# Refining a minibinder against a Nitrososphaerota thioredoxin-like protein

The target is a thioredoxin-like fold domain-containing protein from unclassified Nitrososphaerota.

Target sequence: MQQQAQQQIVKLQIPSFAPSKGSDSAQLNIVEFGDYQCPFCEKFFKQNEPQILQDYVNTGKTKFYFLDFQFLGPDSQTLGQGAWCANEQGKYYDYHDYIYSHQGQENSGWATPDKMKTLAANISGLDSVKFNSCLDSNKYQSRVQQNAQIGQSLGVSGTPTVFIGNDQKGYISVVGAQPYDVIKQIIDKQLG

Starting minibinder: MEFTEEQVVEALYVALLSSLLDSAMVEAIAEAGGAEDKYDLFRNYDYEELRAAVLAYYREVKSQ

Modelled complex:
Amino acid sequence: MQQQAQQQIVKLQIPSFAPSKGSDSAQLNIVEFGDYQCPFCEKFFKQNEPQILQDYVNTGKTKFYFLDFQFLGPDSQTLGQGAWCANEQGKYYDYHDYIYSHQGQENSGWATPDKMKTLAANISGLDSVKFNSCLDSNKYQSRVQQNAQIGQSLGVSGTPTVFIGNDQKGYISVVGAQPYDVIKQIIDKQLG
Amino acid sequence: MEFTEEQVVEALYVALLSSLLDSAMVEAIAEAGGAEDKYDLFRNYDYEELRAAVLAYYREVKSQ
């Protein structure tokens, strides 16, 4: 019954293929497990992420990663694969940001494969022919599933769930789209 | 075992914020909080308002 923002120290190995924002010299990582249809992931993107970028990522203190925990339905799976297709062209976070800026209602059919191709055509610099071919191939289905399995092994059951830490300190989880001050306190404590 | 109001509201709040509650419950929270529907709740309520909506929902359910 009692579901709270959990503070347990866990090991997390970030997949080597995962793109990041921030400097390679950053001491800490912020890892969000998210679902592209989750409304609280959208809230986190619009309300928390800009402050995290300004205060920590763009100042070189942390890196930021988004990893799949695509669990809300079939459109979530397709959306997750689309991100990896965009990533082949260096557009992982351009795609991420575009999707959350234009998020539709959960499983309303707003992100079927055909609609995803139309959405992605608006992403500046993304080659539509290559993107569409990638999406149609399903080549990233297993990667989306693998990333969700990493989250499940860490106790993720809902999104967003954010992990803050590094290999030396371990990671502390924050369950749900908590207010920025909660996130800030955890980051600052780990930075010392 | 008994849970305090604060414990139950915190658990519901965290579940709301992590997209774990079903649609019917989210709509009931939205109604209790004065939102038009769950999408109004998601997009137009700040964290303090979201917590207040959860509290209002809990108190309505408990008083039934």

All structures and binding effects described here are computed, not measured.

## Round 1: L17H

L17H is disfavored by the calculation, so the starting design stands. The binder's Leu17, in helix 1, rests against the target's Phe40, Gly176 and Gln178 and makes a main-chain hydrogen bond with Ala177. With histidine the pose shifts. The residue keeps Phe40 and Gly176, but now lies against Gly158 and Thr159 and pairs its backbone with Thr159.

The binder's Ser18 loses that same Thr159 bond, and both it and Leu20 come away from Gly158. Binder Arg43 gains hydrogen bonds to target Gln103 and Gly104, evidently too little to compensate. A flat, polar ring probably fits this site less well than leucine.

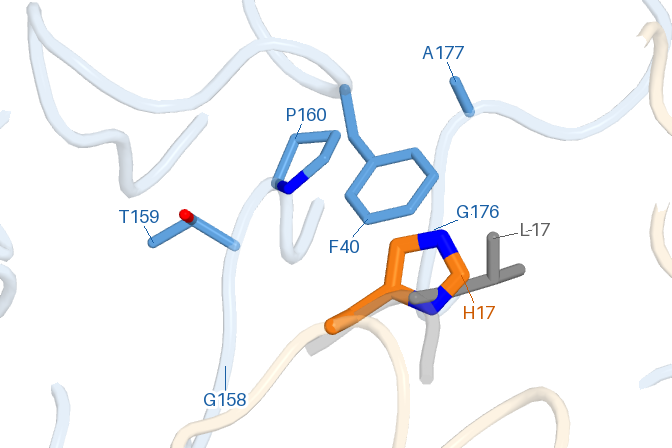
L17H near target Phe40, Thr159 and Ala177, with the old binder laid onto the new pose, the old side chain gray, the new one orange and target residues blue. In every panel, a dashed line is a polar contact in that particular model; the text follows the consensus of the predictions, so the two can differ.

## Round 2: S19A and L20Y

The calculation strongly disfavors S19A with L20Y, and no reliable pose emerges. Both sit in the binder loop after helix 1, where Ser19 grazes target residues including Cys38, Leu72 and Thr159, and Leu20 leans on Gly158. Losing the hydroxyl could matter, as could putting a large ring against the target's backbone, but the pair does not separate these possibilities.

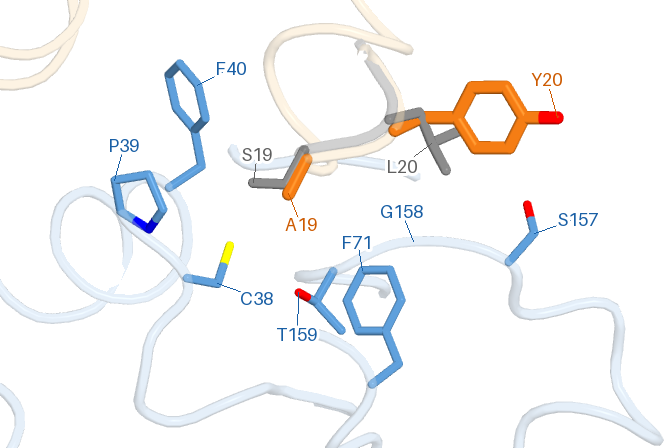
S19A and L20Y, with target Cys38, Phe40, Gly158 and Thr159.

## Round 3: S19R

On its own, S19R is disfavored. Where serine makes only glancing contact, arginine lies against the target's Cys38, Pro39 and Phe40 and forms a salt bridge with Glu106. That looks like a gain, and the contacts do not explain the result. Possibly it costs too much to confine a long, charged side chain in this mostly nonpolar spot.

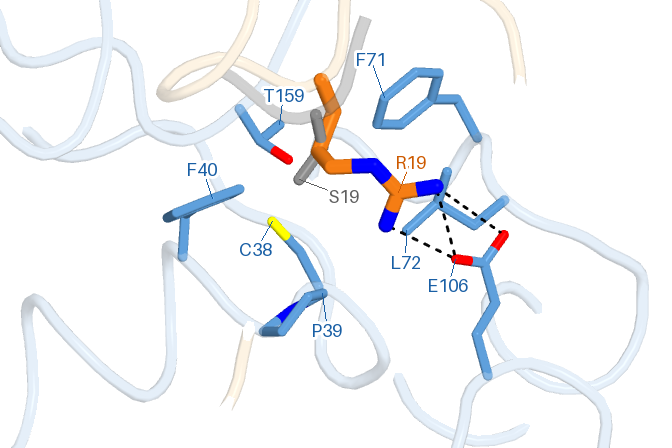
S19R, with target Cys38, Pro39, Phe40 and Glu106.

## Round 4: Y47H

Y47H is favored by the calculation and becomes the best design so far. The binder's Tyr47, in helix 4, touches target Lys43, Ala177, Gln178 and Pro179, and hydrogen-bonds to Asn48 and the Ala177 backbone. Histidine keeps the Ala177 bond and the packing against Gln178 and Pro179, giving up the rest. The smaller ring may sit more comfortably against this loop, though the contacts alone would not suggest an improvement.

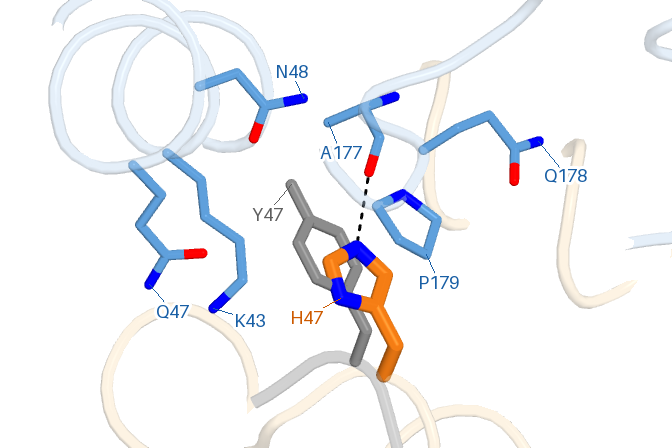
Y47H, with target Asn48, Ala177, Gln178 and Pro179.

## Round 5: L17M

The calculation disfavors L17M. Methionine preserves leucine's contact with target Phe40 and the main-chain bond to Ala177, but its packing moves from Gly176 and Gln178 to Ala177. Since both side chains are hydrophobic, I read this as a matter of shape: an unbranched, flexible chain probably fills the site less snugly.

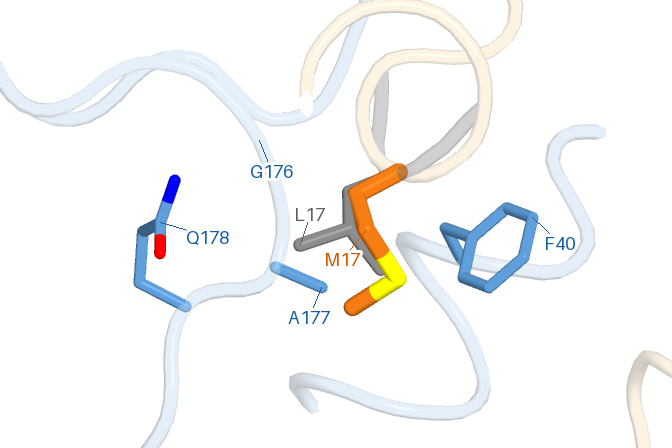
L17M, with target Phe40, Gly176, Ala177 and Gln178.

## Round 6: E10D and Y45V

Together, E10D and Y45V are strongly disfavored. Glu10, in binder helix 1, has no consistent contact, and aspartate merely brushes target Gln3. Tyr45, in the loop before helix 4, hydrogen-bonds through its backbone to target Lys43, whereas valine hardly reaches that residue. A beta-branched side chain could reshape the loop, but aspartate is also a poorer helix former than glutamate, so either change may contribute.

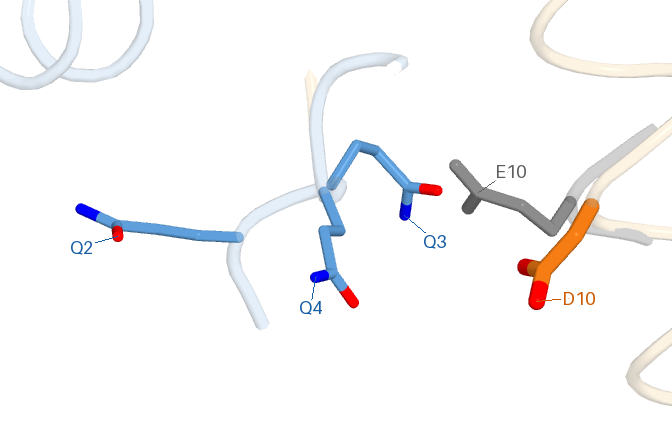
E10D, with target Gln2, Gln3 and Gln4.

## Round 7: L16K and S18D

L16K with S18D is heavily disfavored by the calculation, which cannot place the binder with confidence. At the end of helix 1, Leu16 covers part of target Phe40, while Ser18 nestles against Gly158 and pairs its backbone with Thr159. The changes put one charge beside an aromatic ring and another against the target's main chain. Either could be costly if shielded from water.

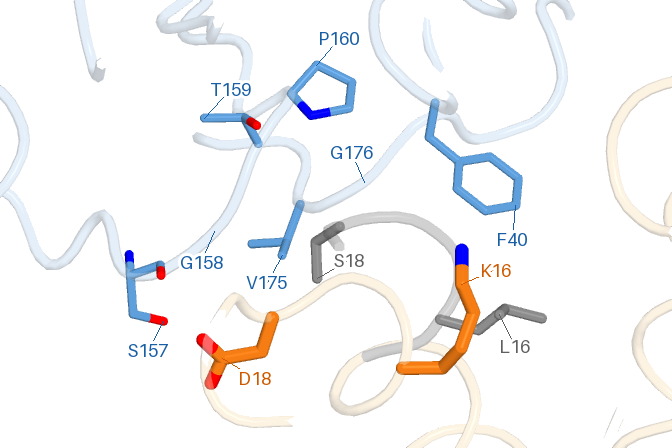
L16K and S18D near target Phe40, Gly158 and Thr159, with the variant laid onto the earlier design's pose.

## Round 8: L17D and S18N

The calculation strongly disfavors L17D with S18N, again without a trustworthy pose. These binder positions normally supply the main-chain bonds to target Ala177 and Thr159. Aspartate replaces the leucine next to Phe40 with a charge, and asparagine adds bulk beside Gly158. Burying that charge seems a likely problem, though its effect is not isolated.

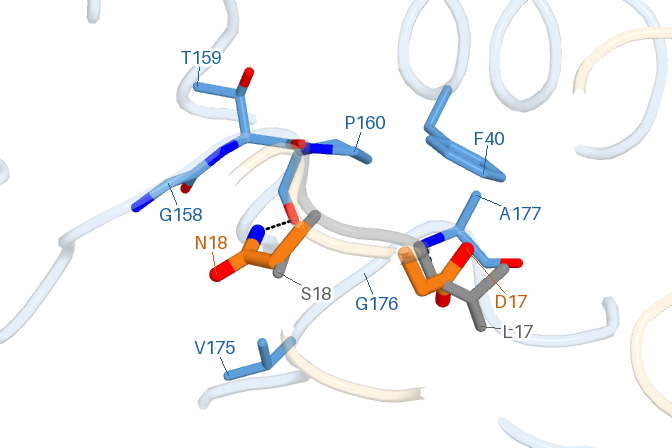
L17D and S18N, with target Phe40, Gly158, Thr159 and Ala177.

## Round 9: E6S and F42L

E6S combined with F42L is disfavored. Serine loses the faint contact that Glu6, in binder helix 1, makes with target Gln2. In helix 3, leucine keeps Phe42's partners, packing against target Pro39 and Phe40 and bonding through its backbone to Lys43. An aromatic face may match those rings better, or serine may weaken helix 1; the contacts do not decide it.

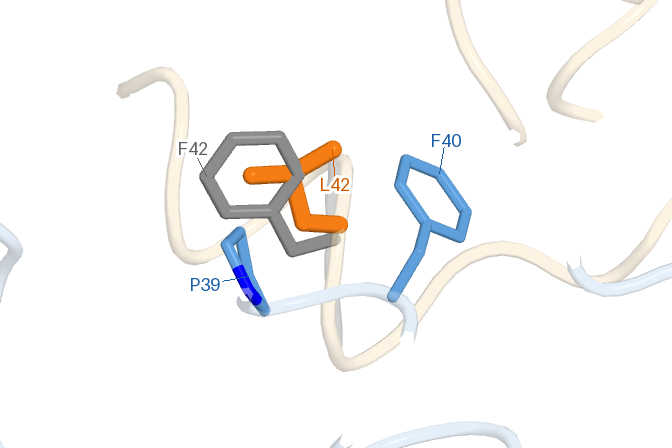
F42L, with target Pro39 and Phe40.

## Round 10: L20M and D46E

The calculation favors L20M with D46E, and both join His47 in the best design so far. Methionine lies along target Ser157 and Gly158, as Leu20 does by this stage. In the loop before helix 4, Asp46 has no lasting partner, but the longer glutamate reaches target Gln47 and hydrogen-bonds to it. Meanwhile, binder His47 loses its bond to the Ala177 backbone. The extra reach is a plausible source of the gain, although methionine may also mold better to its surface.

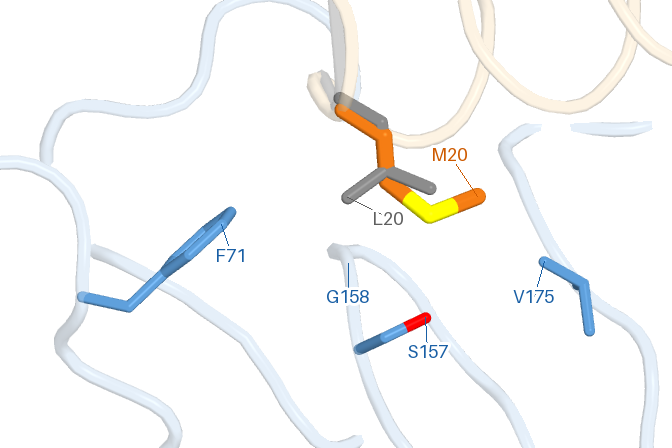
L20M, with target Phe71, Ser157, Gly158 and Val175.

## Round 11: S18T and F42N

S18T with F42N is strongly disfavored by the calculation. Threonine retains Ser18's contacts with target Gly158 and Thr159 and adds Val175. Asparagine retains Phe42's contacts with Pro39, Phe40 and Lys43. Binder Arg43 even gains a salt bridge to target Glu42 and a bond to the Gln103 backbone, and binder His47 recovers its Ala177 bond.

These gains do not account for the outcome. A small amide may cover Pro39 and Phe40 poorly, or threonine's methyl may crowd the backbone pairing.

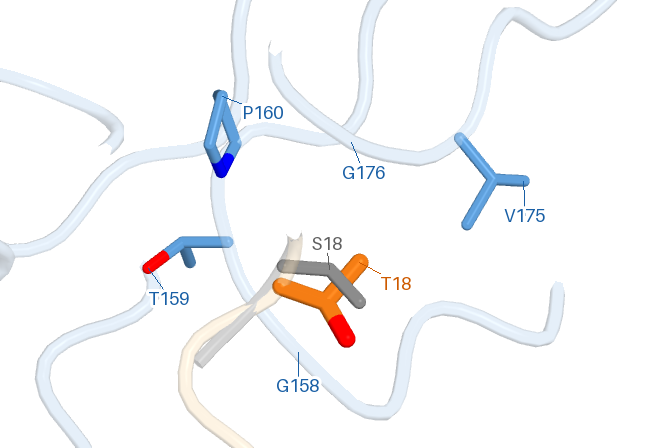
S18T, with target Gly158, Thr159 and Val175.

## Round 12: L17F

The calculation disfavors L17F by a wide margin. Phenylalanine keeps leucine's contacts with target Phe40, Gly176 and Gln178 and its main-chain bond to Ala177. It adds packing against Ala177, and binder His47 regains its bond there. No lost contact explains the drop. Taken with histidine and methionine, the result suggests a site suited to leucine's compact, branched shape, where a rigid ring may cause strain.

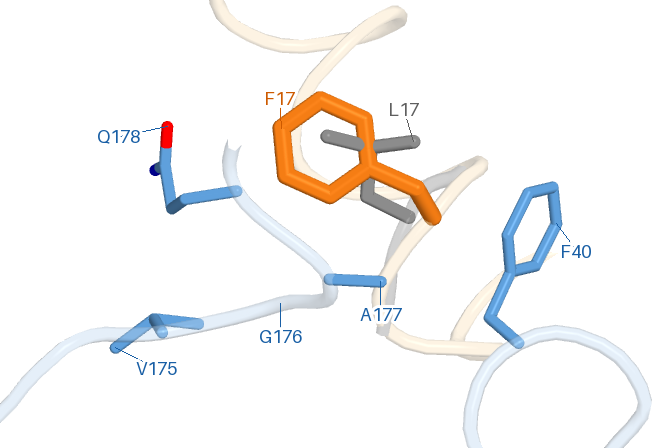
L17F, with target Phe40, Gly176, Ala177 and Gln178.

## Round 13: M20N and H47Y

Paired, M20N and H47Y are strongly disfavored. Asparagine trades Met20's packing along target Ser157 and Gly158 for a hydrogen bond to Ser157. Tyrosine recovers its original contacts, including the bonds to target Asn48 and Ala177. However, binder Phe42 loses its bond to target Lys43, and binder Glu46 loses its bond to target Gln47. The tyrosine result would agree with round 4, but the loss of nonpolar surface at position 20 may share responsibility.

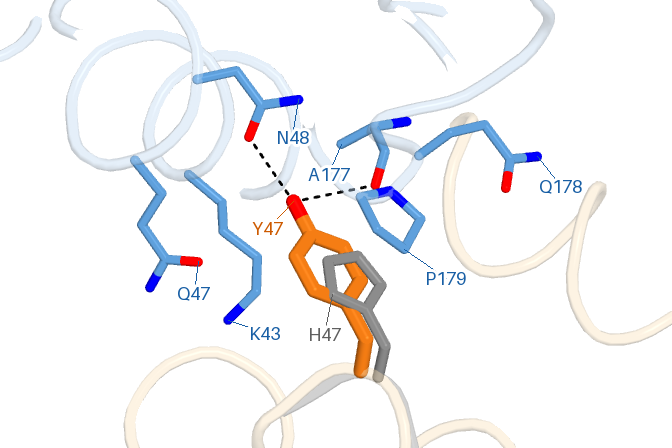
H47Y, with target Lys43, Gln47, Asn48 and Ala177.

## Round 14: E10A and F42W

The calculation disfavors E10A with F42W. Neither residue at binder position 10 holds a contact with the target. Tryptophan, like Phe42, meets target Pro39 and Phe40 and keeps the backbone bond to Lys43, so its larger ring finds no new partner. It may fit less neatly, but the contacts reveal no cause, and an indirect effect of alanine remains possible.

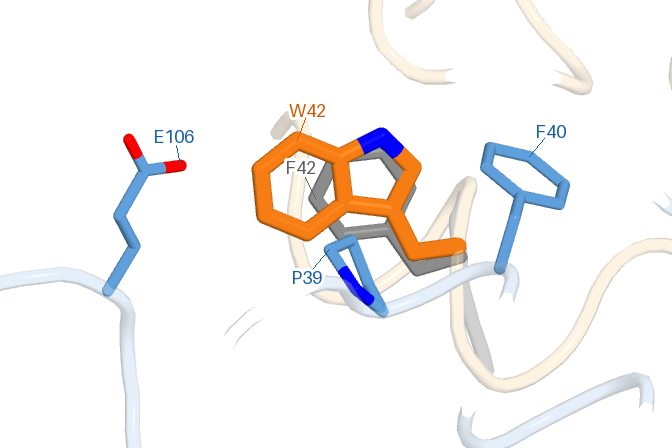
F42W, with target Pro39, Phe40 and Glu106.

## Round 15: S19T and R43E

S19T with R43E is favored by the calculation, and both changes are kept. In place of Ser19's loose contacts, threonine settles against target Cys38 and Leu72 and hydrogen-bonds to the Thr159 backbone. It offers a hydroxyl and a little more nonpolar surface without arginine's length or charge.

In helix 3, binder Arg43 by now only skims target Lys43, and glutamate does the same. Threonine is the more visible explanation, although removing a positive charge near that lysine could help too.

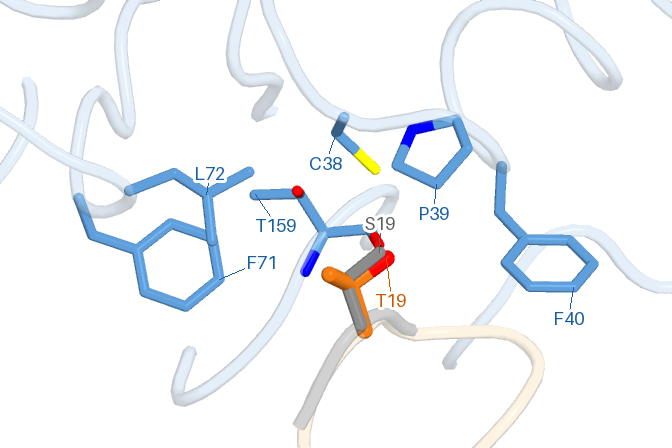
S19T, with target Cys38, Leu72 and Thr159.

## The final design

The best design overall carries S19T, L20M, R43E, D46E and Y47H. The calculation favors it strongly over the start, and its predicted interface is confident.

Final minibinder: MEFTEEQVVEALYVALLSTMLDSAMVEAIAEAGGAEDKYDLFENYEHEELRAAVLAYYREVKSQ

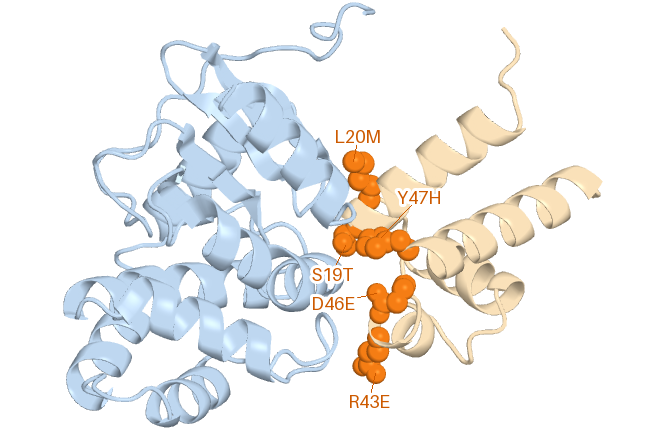
The whole final complex, with the target pale blue, the binder pale orange and side chains that differ from the start shown as orange spheres.

## What this target wants from a binder

The predictions favor a binder that pairs its main chain with the target's loops, through Leu17 to Ala177 and Ser18 to Thr159, while covering target Phe40 with Leu16, Leu17, Phe42 and Leu50. Leucine at 17 has the clearest support, since histidine, methionine and phenylalanine each fare worse alone. Leu16, the small Ser18 and the aromatic Phe42 also look worth keeping, though they are only changed in pairs.

Around this core, the favored design has a small hydroxyl-bearing threonine at 19, a nonpolar methionine at 20, a glutamate at 46 that reaches target Gln47, and histidine rather than tyrosine at 47. Binder Val14 against target Val175, Tyr39 against Gln105 and the Tyr45 backbone bond to Lys43 complete the interface.

The predictions argue against aromatic rings at 17 and arginine at 19 and, less certainly, against charges at 16 to 18, asparagine at 20 or 42, and valine at 45. Extra contacts are a poor guide here, as several variants gain them and are still disfavored.